Mutating a helical minibinder against a cupin domain

The starting design is a 71-residue helical minibinder that rests its first and third helices on a cupin type-2 domain-containing protein from Desulfobacteraceae bacterium 4484_190.2.

Target sequence: MSGFKVIKKKEARIFFEGKEMCREYVTTDKITFGTSRLFPGEEGAVDPGHSEAHEVFFVVRGKAVMTNENGLFVELEEGDALLVAENVPHKIINISSEITVLSWSCAPKP

Starting binder sequence: MKMTLAEQVKEYIKRALAYKEKSSLAPKFKKAAKKLLSSLKEIEKKGGDSLTEEARKYFDELEDLVDKILR

Computed backbone of the complex, before any changes:
């Protein structure tokens, strides 16, 4: 196997977290990677967080709010990244009039 | 008990259809949605947790159309 592995969009596993439509591209012991999409004004389910992993989000398109439902609330614009520490609950809300797209990655796999 | 994947996809189609009426892409949108709904019957029967290759094709087509409408 070469050192490069291409995962095509059609190969990614589709699943839903609330109204968040997700594509999971990579799941190894060391890292996960995928994308999420939300229609305008919609929100995903609450993710309780991961006890032994950090999670990074990157806003590919649109604008979102990330909230921990415990007073922490940040806005994210296209091109922004967010680091989520272990055990931090979080939920994504699309606050734009367009589809918001994010990538996400946990390291290691939770 | 949470929704099955097929039920979640049907809800996705319903939410996506709310946007079709505002675009010249409505005929292609309705066609993709109809094909996707038809392709979900196998998953419904088997209770699967992943889309078939055929269902994935139509899901991706519908999503691409939604992207064009909402961008």
């Amino acid at each position: 196997m070469s050192g490069f592995k291409v995962i095509k969009k059609k190969e990614a596993r589709i699943f839903f977290e609330g109204k968040e439509m997700c594509r999971e591209y990579v799941t190894t012991d060391k890292i996960t990677f995928g994308t999420s999409r939300l229609f305008p004004g919609e929100e995903g389910a609450v993710d309780p967080g991961h006890s032994e992993a950090h999670e990074v989000f990157f806003v590919v398109r649109g604008k979102a709010v990330m909230t921990n439902e415990n007073g922490l609330f940040v806005e994210l614009e296209e091109g922004d990244a967010l680091l989520v520490a272990e055990n931090v609950p979080h939920k994504i809300i699309n606050i734009s009039s367009e589809i918001t797209v994010l990538s996400w990655s946990c390291a290691p796999k939770p | 008990m949470k929704m099955t994947l097929a039920e979640q996809v049907k809800e996705y189609i319903k939410r996506a259809l709310a946007y079709k009426e505002k675009s010249s892409l409505a005929p292609k949108f309705k066609k993709a949605a109809k094909k996707l709904l038809s392709s979900l019957k196998e998953i419904e029967k088997k209770g699967g947790d992943s889309l078939t290759e055929e269902a994935r094709k139509y899901f991706d087509e519908l999503e691409d159309l939604v992207d064009k409408i909402l961008r």

Helix 1 covers the target's Phe16 and Phe39 and reaches its Glu42. Helix 3 lies over the target's Ile14 and Met21 and offers acidic side chains to its Lys9, Arg23, Arg37 and Arg61. All structures and binding effects here come from computation, not measurement. Each design is made from the current lead, initially the starting design, and compared with it.

The first design has lysine in place of the binder's Tyr19, which rests on the target's Phe39 and Pro40. Predicted binding is about the same, and the lead stays. The lysine touches Phe39, hydrogen-bonds to the Pro40 backbone and forms a salt bridge with the target's Glu42. Losses elsewhere, including the bridge from binder Asp67 to target Arg61, may offset this.

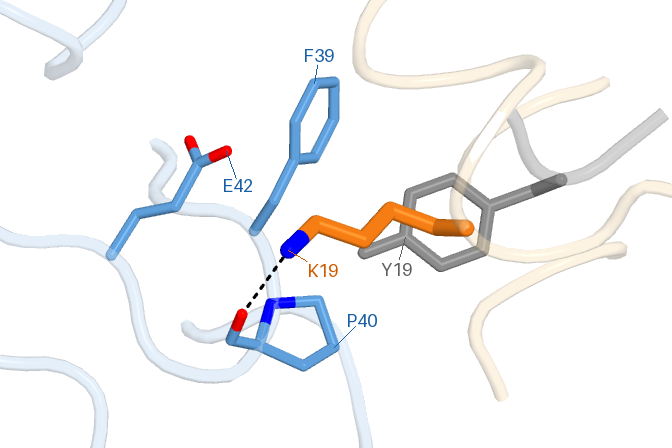
Lysine in place of binder Tyr19 near target Phe39, Pro40 and Glu42, with the old side chain gray, the new one orange and target residues blue. These views use one predicted model apiece and draw its polar contacts as dashes; the discussion ignores those that don't recur across predictions.

Next the binder takes histidine in place of Gln8, lysine in place of Arg56 and arginine in place of Phe59. Gln8 touches the target's Phe16, Arg56 hydrogen-bonds to its Lys10 and Ala12 backbone, and Phe59 covers its Ile14, Phe16 and Met21. The combination is predicted to weaken binding greatly, and no reliable pose emerges. A charge on that hydrophobic patch is a plausible cause, though untested alone.

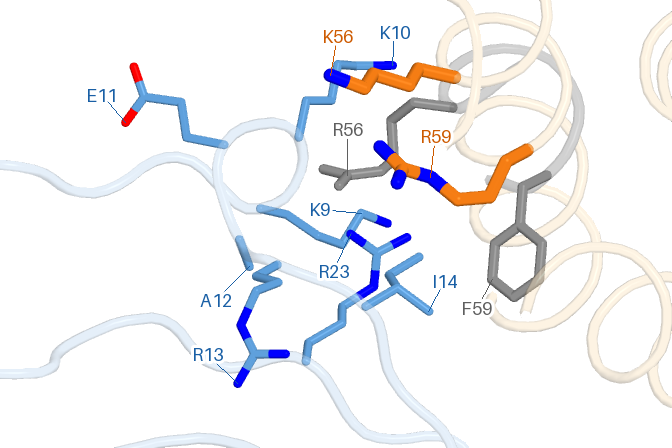
Arginine in place of binder Phe59 and lysine in place of Arg56, near target Lys10, Ala12, Ile14 and Arg23.

Tryptophan in place of the binder's Arg15 changes a residue that bridges to the target's Glu42, hydrogen-bonds to its Lys19 backbone and lies against its Phe39. This design is inferior by the score. The indole still touches Phe39 and hydrogen-bonds to Glu42, but the charge pairing and backbone bond are gone, which probably accounts for the drop. Salt bridges to the target's Lys9 and Arg23 also slip.

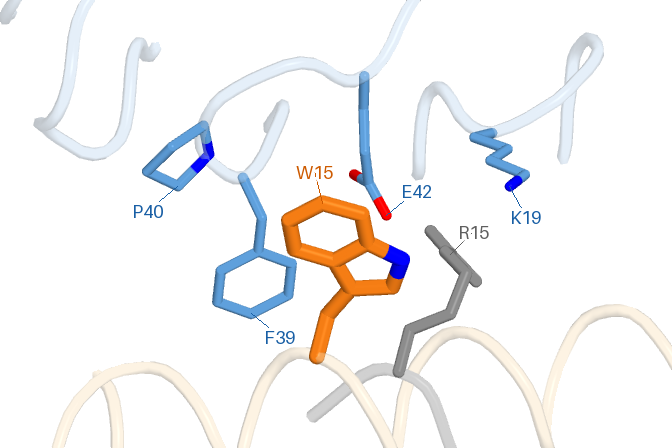
Tryptophan in place of binder Arg15, near target Lys19, Phe39 and Glu42.

Phenylalanine in place of the binder's Tyr19 removes the hydroxyl from the ring lying on target Phe39 and Pro40. The score hardly moves, and the lead stays. Both contacts survive, suggesting that the hydroxyl adds little.

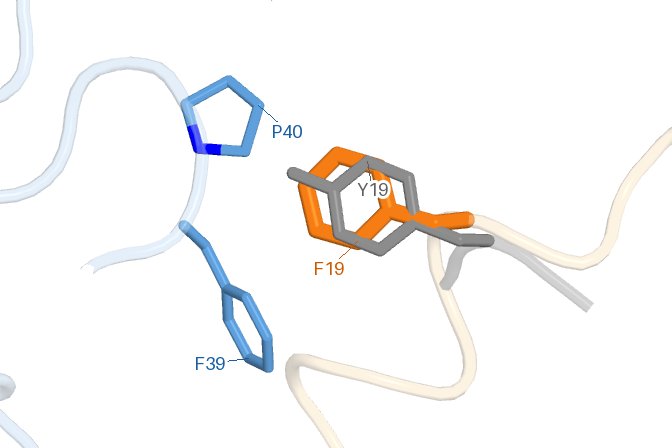
Phenylalanine in place of binder Tyr19, beside target Phe39 and Pro40.

In helix 1, glycine in place of Leu5, phenylalanine in place of Tyr12 and alanine in place of Tyr19 come together. Leu5 touches the target's Phe16, Tyr12 its Phe16 and Phe39, and Tyr19 its Phe39 and Pro40. The result is far inferior by the score, with no dependable placement. The smaller side chains likely leave the target's rings poorly covered, and glycine may loosen the helix.

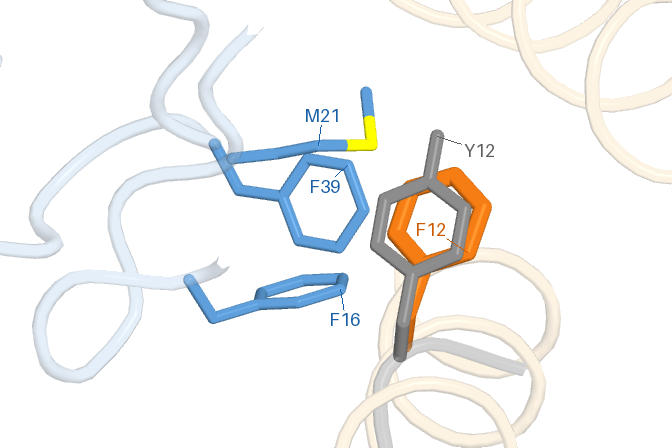
Phenylalanine in place of binder Tyr12, near target Phe16, Met21 and Phe39.

Another design has only isoleucine in place of the binder's Tyr12, the residue spanning target Phe16 and Phe39. Predicted binding is essentially unchanged, so the lead remains. Isoleucine meets the target's Phe16 and Met21, and binder Val9 joins in at Phe16. An aliphatic side chain apparently serves as well as a ring here.

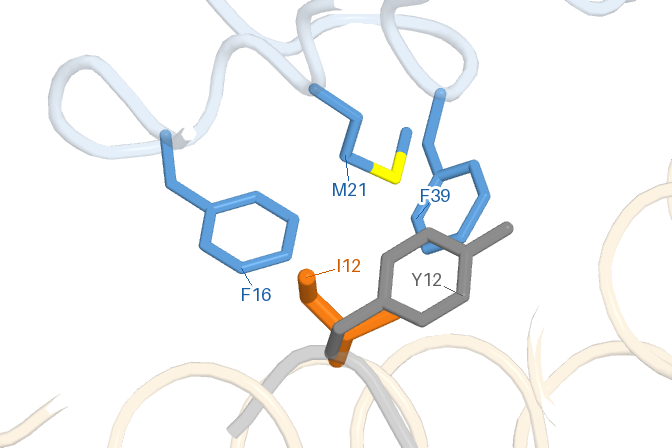
Isoleucine in place of binder Tyr12, near target Phe16, Met21 and Phe39.

The binder then receives asparagine in place of Gln8, glutamate in place of Asp60 and aspartate in place of Glu63. Gln8 touches the target's Phe16, Asp60 pairs with its Arg23, and Glu63 with its Lys9, Arg23 and Arg37. These mutations are predicted to strengthen binding, and the design becomes the current lead. Asn8 and Glu60 keep those partners, Asp63 keeps the arginines, and binder Tyr12 gains a hydrogen bond to target Arg37. The swapped acid lengths may fit the arginines better, but no single mutation can be credited.

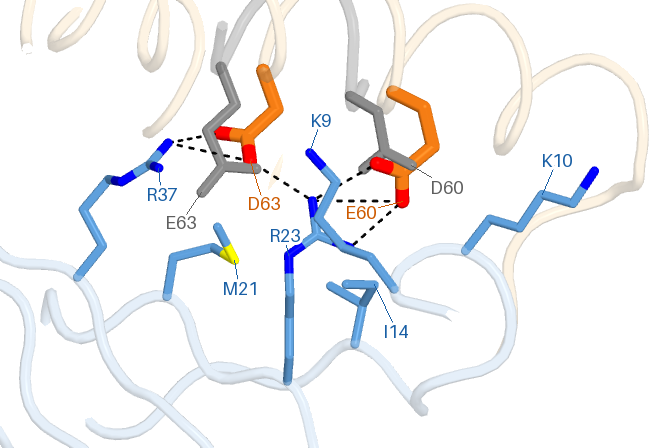
Aspartate in place of binder Glu63 and glutamate in place of Asp60, near target Lys9, Arg23 and Arg37.

Helix 3 next carries methionine in place of Arg56, alanine in place of Asp63 and asparagine in place of Leu70. Arg56 bonds to the target's backbone around Lys10, Asp63 pairs with its Arg23 and Arg37, and Leu70 touches its Arg61 and Ile99. The design scores level with the current lead, which stays. Met56 rests on target Ile14, while Ala63 and Asn70 only graze the surface. The contacts do not explain why these losses cost so little.

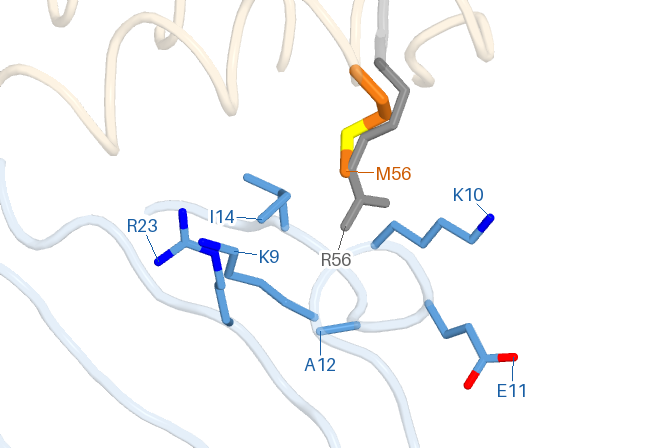
Methionine in place of binder Arg56, near target Lys10, Ala12, Ile14 and Arg23.

Valine in place of the binder's Arg56 tests that position alone. The arginine bonds to the backbone of target Lys9, Lys10 and Ala12, but also sits close to the target's Arg23. No real change in binding is predicted, and the lead holds. Valine touches only Lys10, so relief from like-charge repulsion may balance the lost hydrogen bonds.

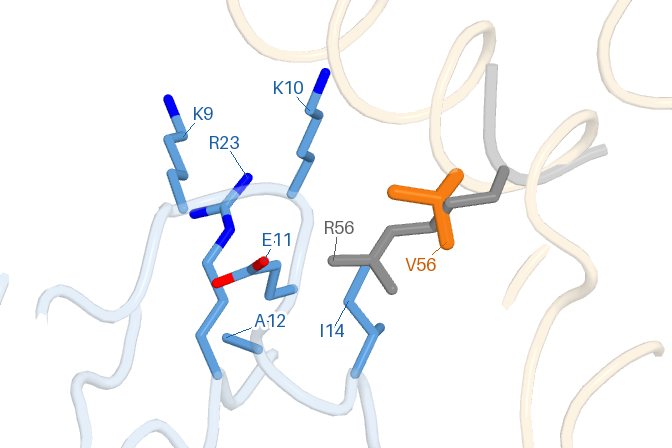
Valine in place of binder Arg56, near target Lys9, Lys10, Ala12 and Arg23.

Tyrosine in place of Arg15, tyrosine in place of Asp63 and isoleucine in place of Leu70 alter binder residues that meet, respectively, the target's Glu42, its Arg23 and Arg37, and its Arg61 and Ile99. Predicted binding weakens sharply, and the binder finds no convincing pose. Losing salt bridges on both helices while adding bulky rings may be too much.

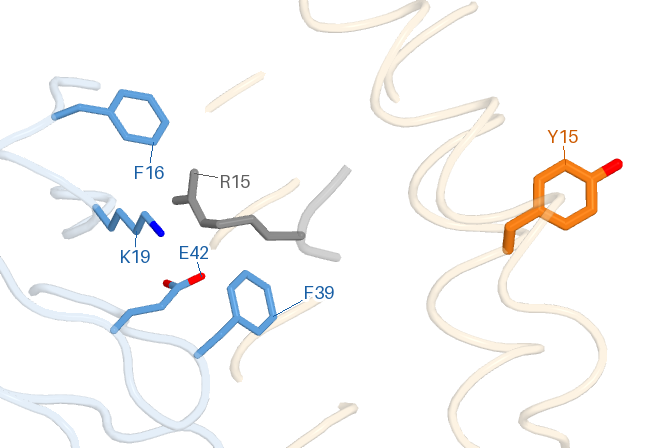
Tyrosine in place of binder Arg15, laid onto the earlier design's pose near target Phe16, Lys19, Phe39 and Glu42.

Lysine in place of the binder's Tyr19 returns, now in a lead where the tyrosine touches target Phe39, Pro40 and Ile99. It is superior by the score and becomes the current lead, retaining Asn8, Glu60 and Asp63. The lysine lies along Phe39 and Pro40, hydrogen-bonds to the Pro40 backbone and bridges to target Glu42. Unlike before, the Pro40 packing and the bridge from binder Asp67 to target Arg61 both survive, which may let the new bonds pay off.

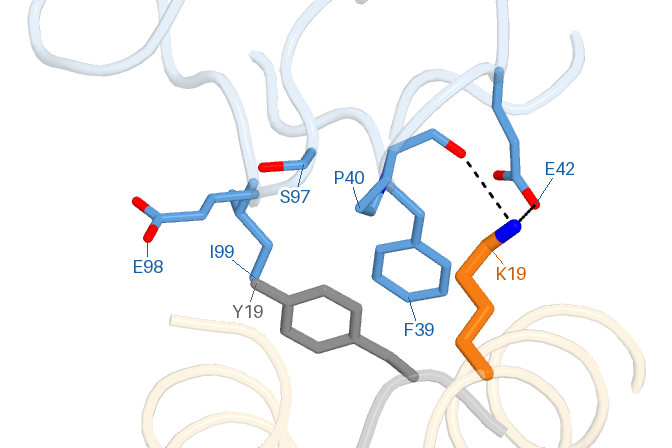
Lysine in place of binder Tyr19, near target Phe39, Pro40, Glu42 and Ile99.

The following design has phenylalanine in place of Leu5, glutamine in place of Asn8 and glutamate in place of Lys31. The first two binder positions touch target Phe16, while Lys31, in helix 2, has no lasting target contact. The set is predicted to weaken binding. Phe5 and Gln8 still meet Phe16, and Phe5 adds target Ile14, but binder Leu70 loses its backbone hydrogen bond to target Ile99. These changes offer no clear explanation.

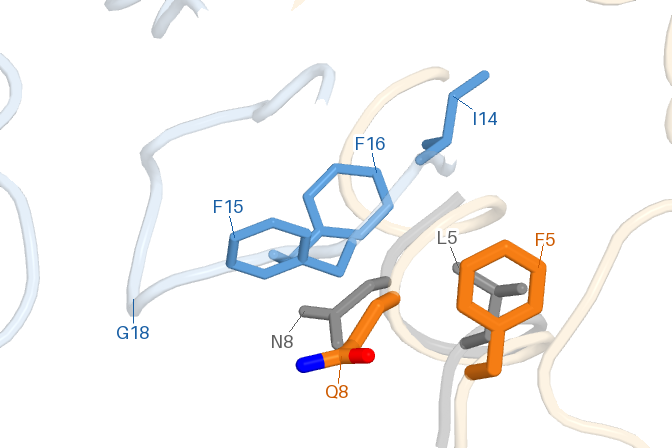
Phenylalanine in place of binder Leu5 and glutamine in place of Asn8, near target Ile14 and Phe16.

Glutamine in place of Arg15, phenylalanine in place of Leu51 and phenylalanine in place of Glu60 follow. In the binder, Arg15 pairs with target Glu42, the loop residue Leu51 brushes target Ile14, and Glu60 pairs with target Arg23. By the score, this design is greatly inferior. Both new rings reach Ile14, but Gln15 keeps only target Phe39, and the binder's Lys19 loses its bond to the target's Pro40 backbone. Added hydrophobic contact seemingly cannot replace the lost polar bonds.

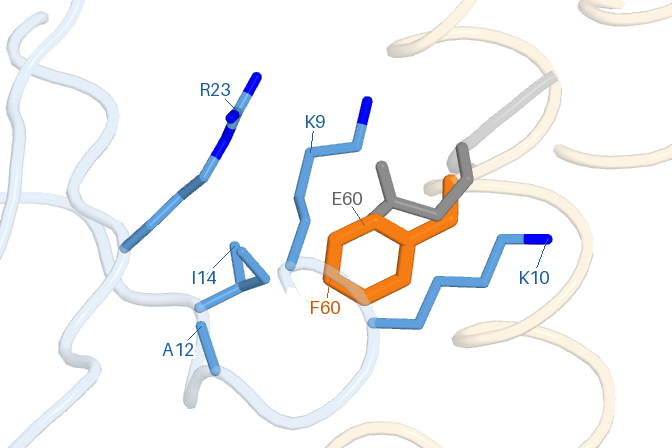
Phenylalanine in place of binder Glu60, near target Lys9, Lys10, Ile14 and Arg23.

Now the binder has methionine in place of Leu5, methionine in place of Arg56 and isoleucine in place of Val66. The old residues meet the target's Phe16, its backbone around Lys10 and its Phe39, respectively. Predicted binding holds about steady, and the lead is kept. Both methionines touch target Ile14, while Met5 and Ile66 preserve the ring contacts, so hydrophobic coverage probably remains adequate.

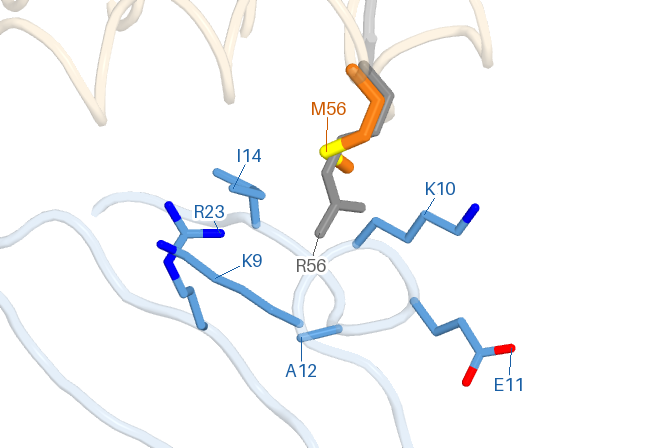
Methionine in place of binder Arg56, near target Lys10, Ala12, Ile14 and Arg23.

Leucine in place of Asn8, methionine in place of Asp63 and glutamine in place of Asp67 change a binder contact with target Phe16 and the acids facing target Arg23, Arg37 and Arg61. A large weakening of binding is predicted. Leu8 keeps Phe16, Met63 settles on target Met21, and Gln67 makes only glancing contact. Since a design with Ala63 held level, the likelier problem is removing both acids together, which leaves Arg37 unpaired.

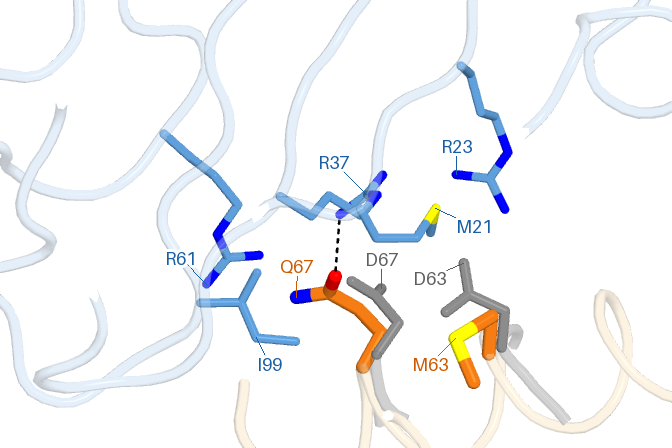
Methionine in place of binder Asp63 and glutamine in place of Asp67, near target Met21, Arg23, Arg37 and Arg61.

Glutamate in place of Arg56, tryptophan in place of Phe59 and isoleucine in place of Leu70 vary helix 3 again. Arg56 bonds to the target's backbone around Lys10, Phe59 covers its Ile14 and Met21, and Leu70 touches its Phe39 and bonds to its Ile99 backbone. The design is inferior by the score. Glu56 scarcely reaches Lys10, Trp59 keeps the same partners, and Ile70 adds target Pro40 but loses the backbone bond. Poorer fit is possible, though no mutation is isolated.

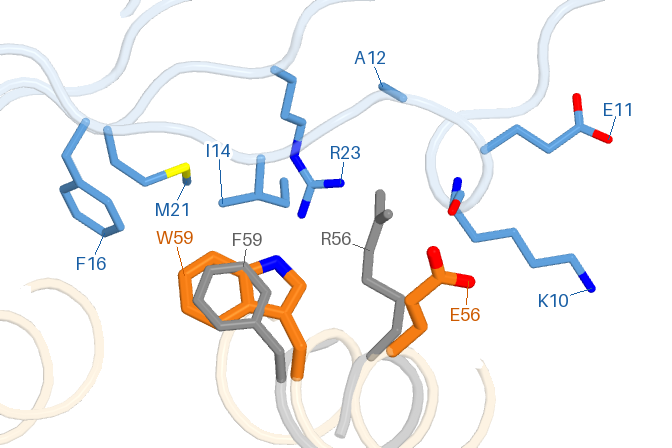
Glutamate in place of binder Arg56 and tryptophan in place of Phe59, near target Lys10, Ile14 and Met21.

The best design is therefore the one carrying Asn8, Lys19, Glu60 and Asp63. It is far superior to the start by the score, and its predicted interface is confident.

Best binder sequence: MKMTLAENVKEYIKRALAKKEKSSLAPKFKKAAKKLLSSLKEIEKKGGDSLTEEARKYFEELDDLVDKILR

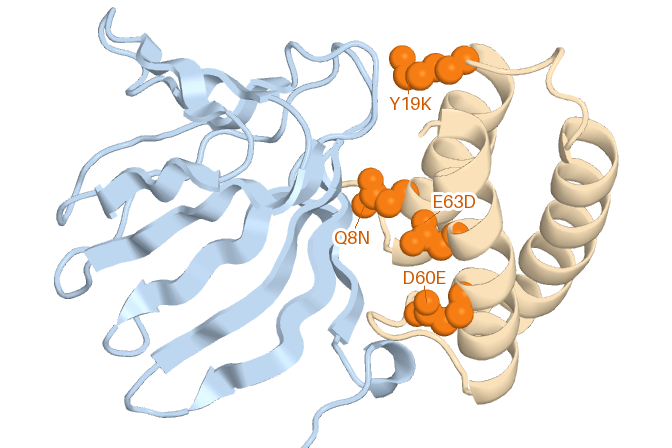
The whole final complex, with the target pale blue, the binder pale orange and side chains that differ from the start as orange spheres.

The predictions favor a hydrophobic center flanked by complementary charges. Binder Leu5, Tyr12, Phe59, Val66 and Leu70 cover the target's Ile14, Phe16, Met21, Phe39 and Ile99, with isoleucine tolerated at position 12. Near the target's Glu42, they favor long basic side chains: arginine at binder position 15 and, once the other retained mutations are present, lysine at 19. Facing the target's Lys9, Arg23, Arg37 and Arg61, they favor acids at binder positions 60, 63, 64 and 67, with glutamate at 60 and aspartate at 63 adopted alongside Asn8. Binder position 56 tolerates valine or methionine.

In the binder, the predictions argue against replacing Arg15. With less certainty, because the mutations came in groups, they also discourage putting a charge at position 59, shrinking several helix 1 contacts at once, removing the acids at 63 and 67 together, or trading salt bridges for hydrophobic bulk.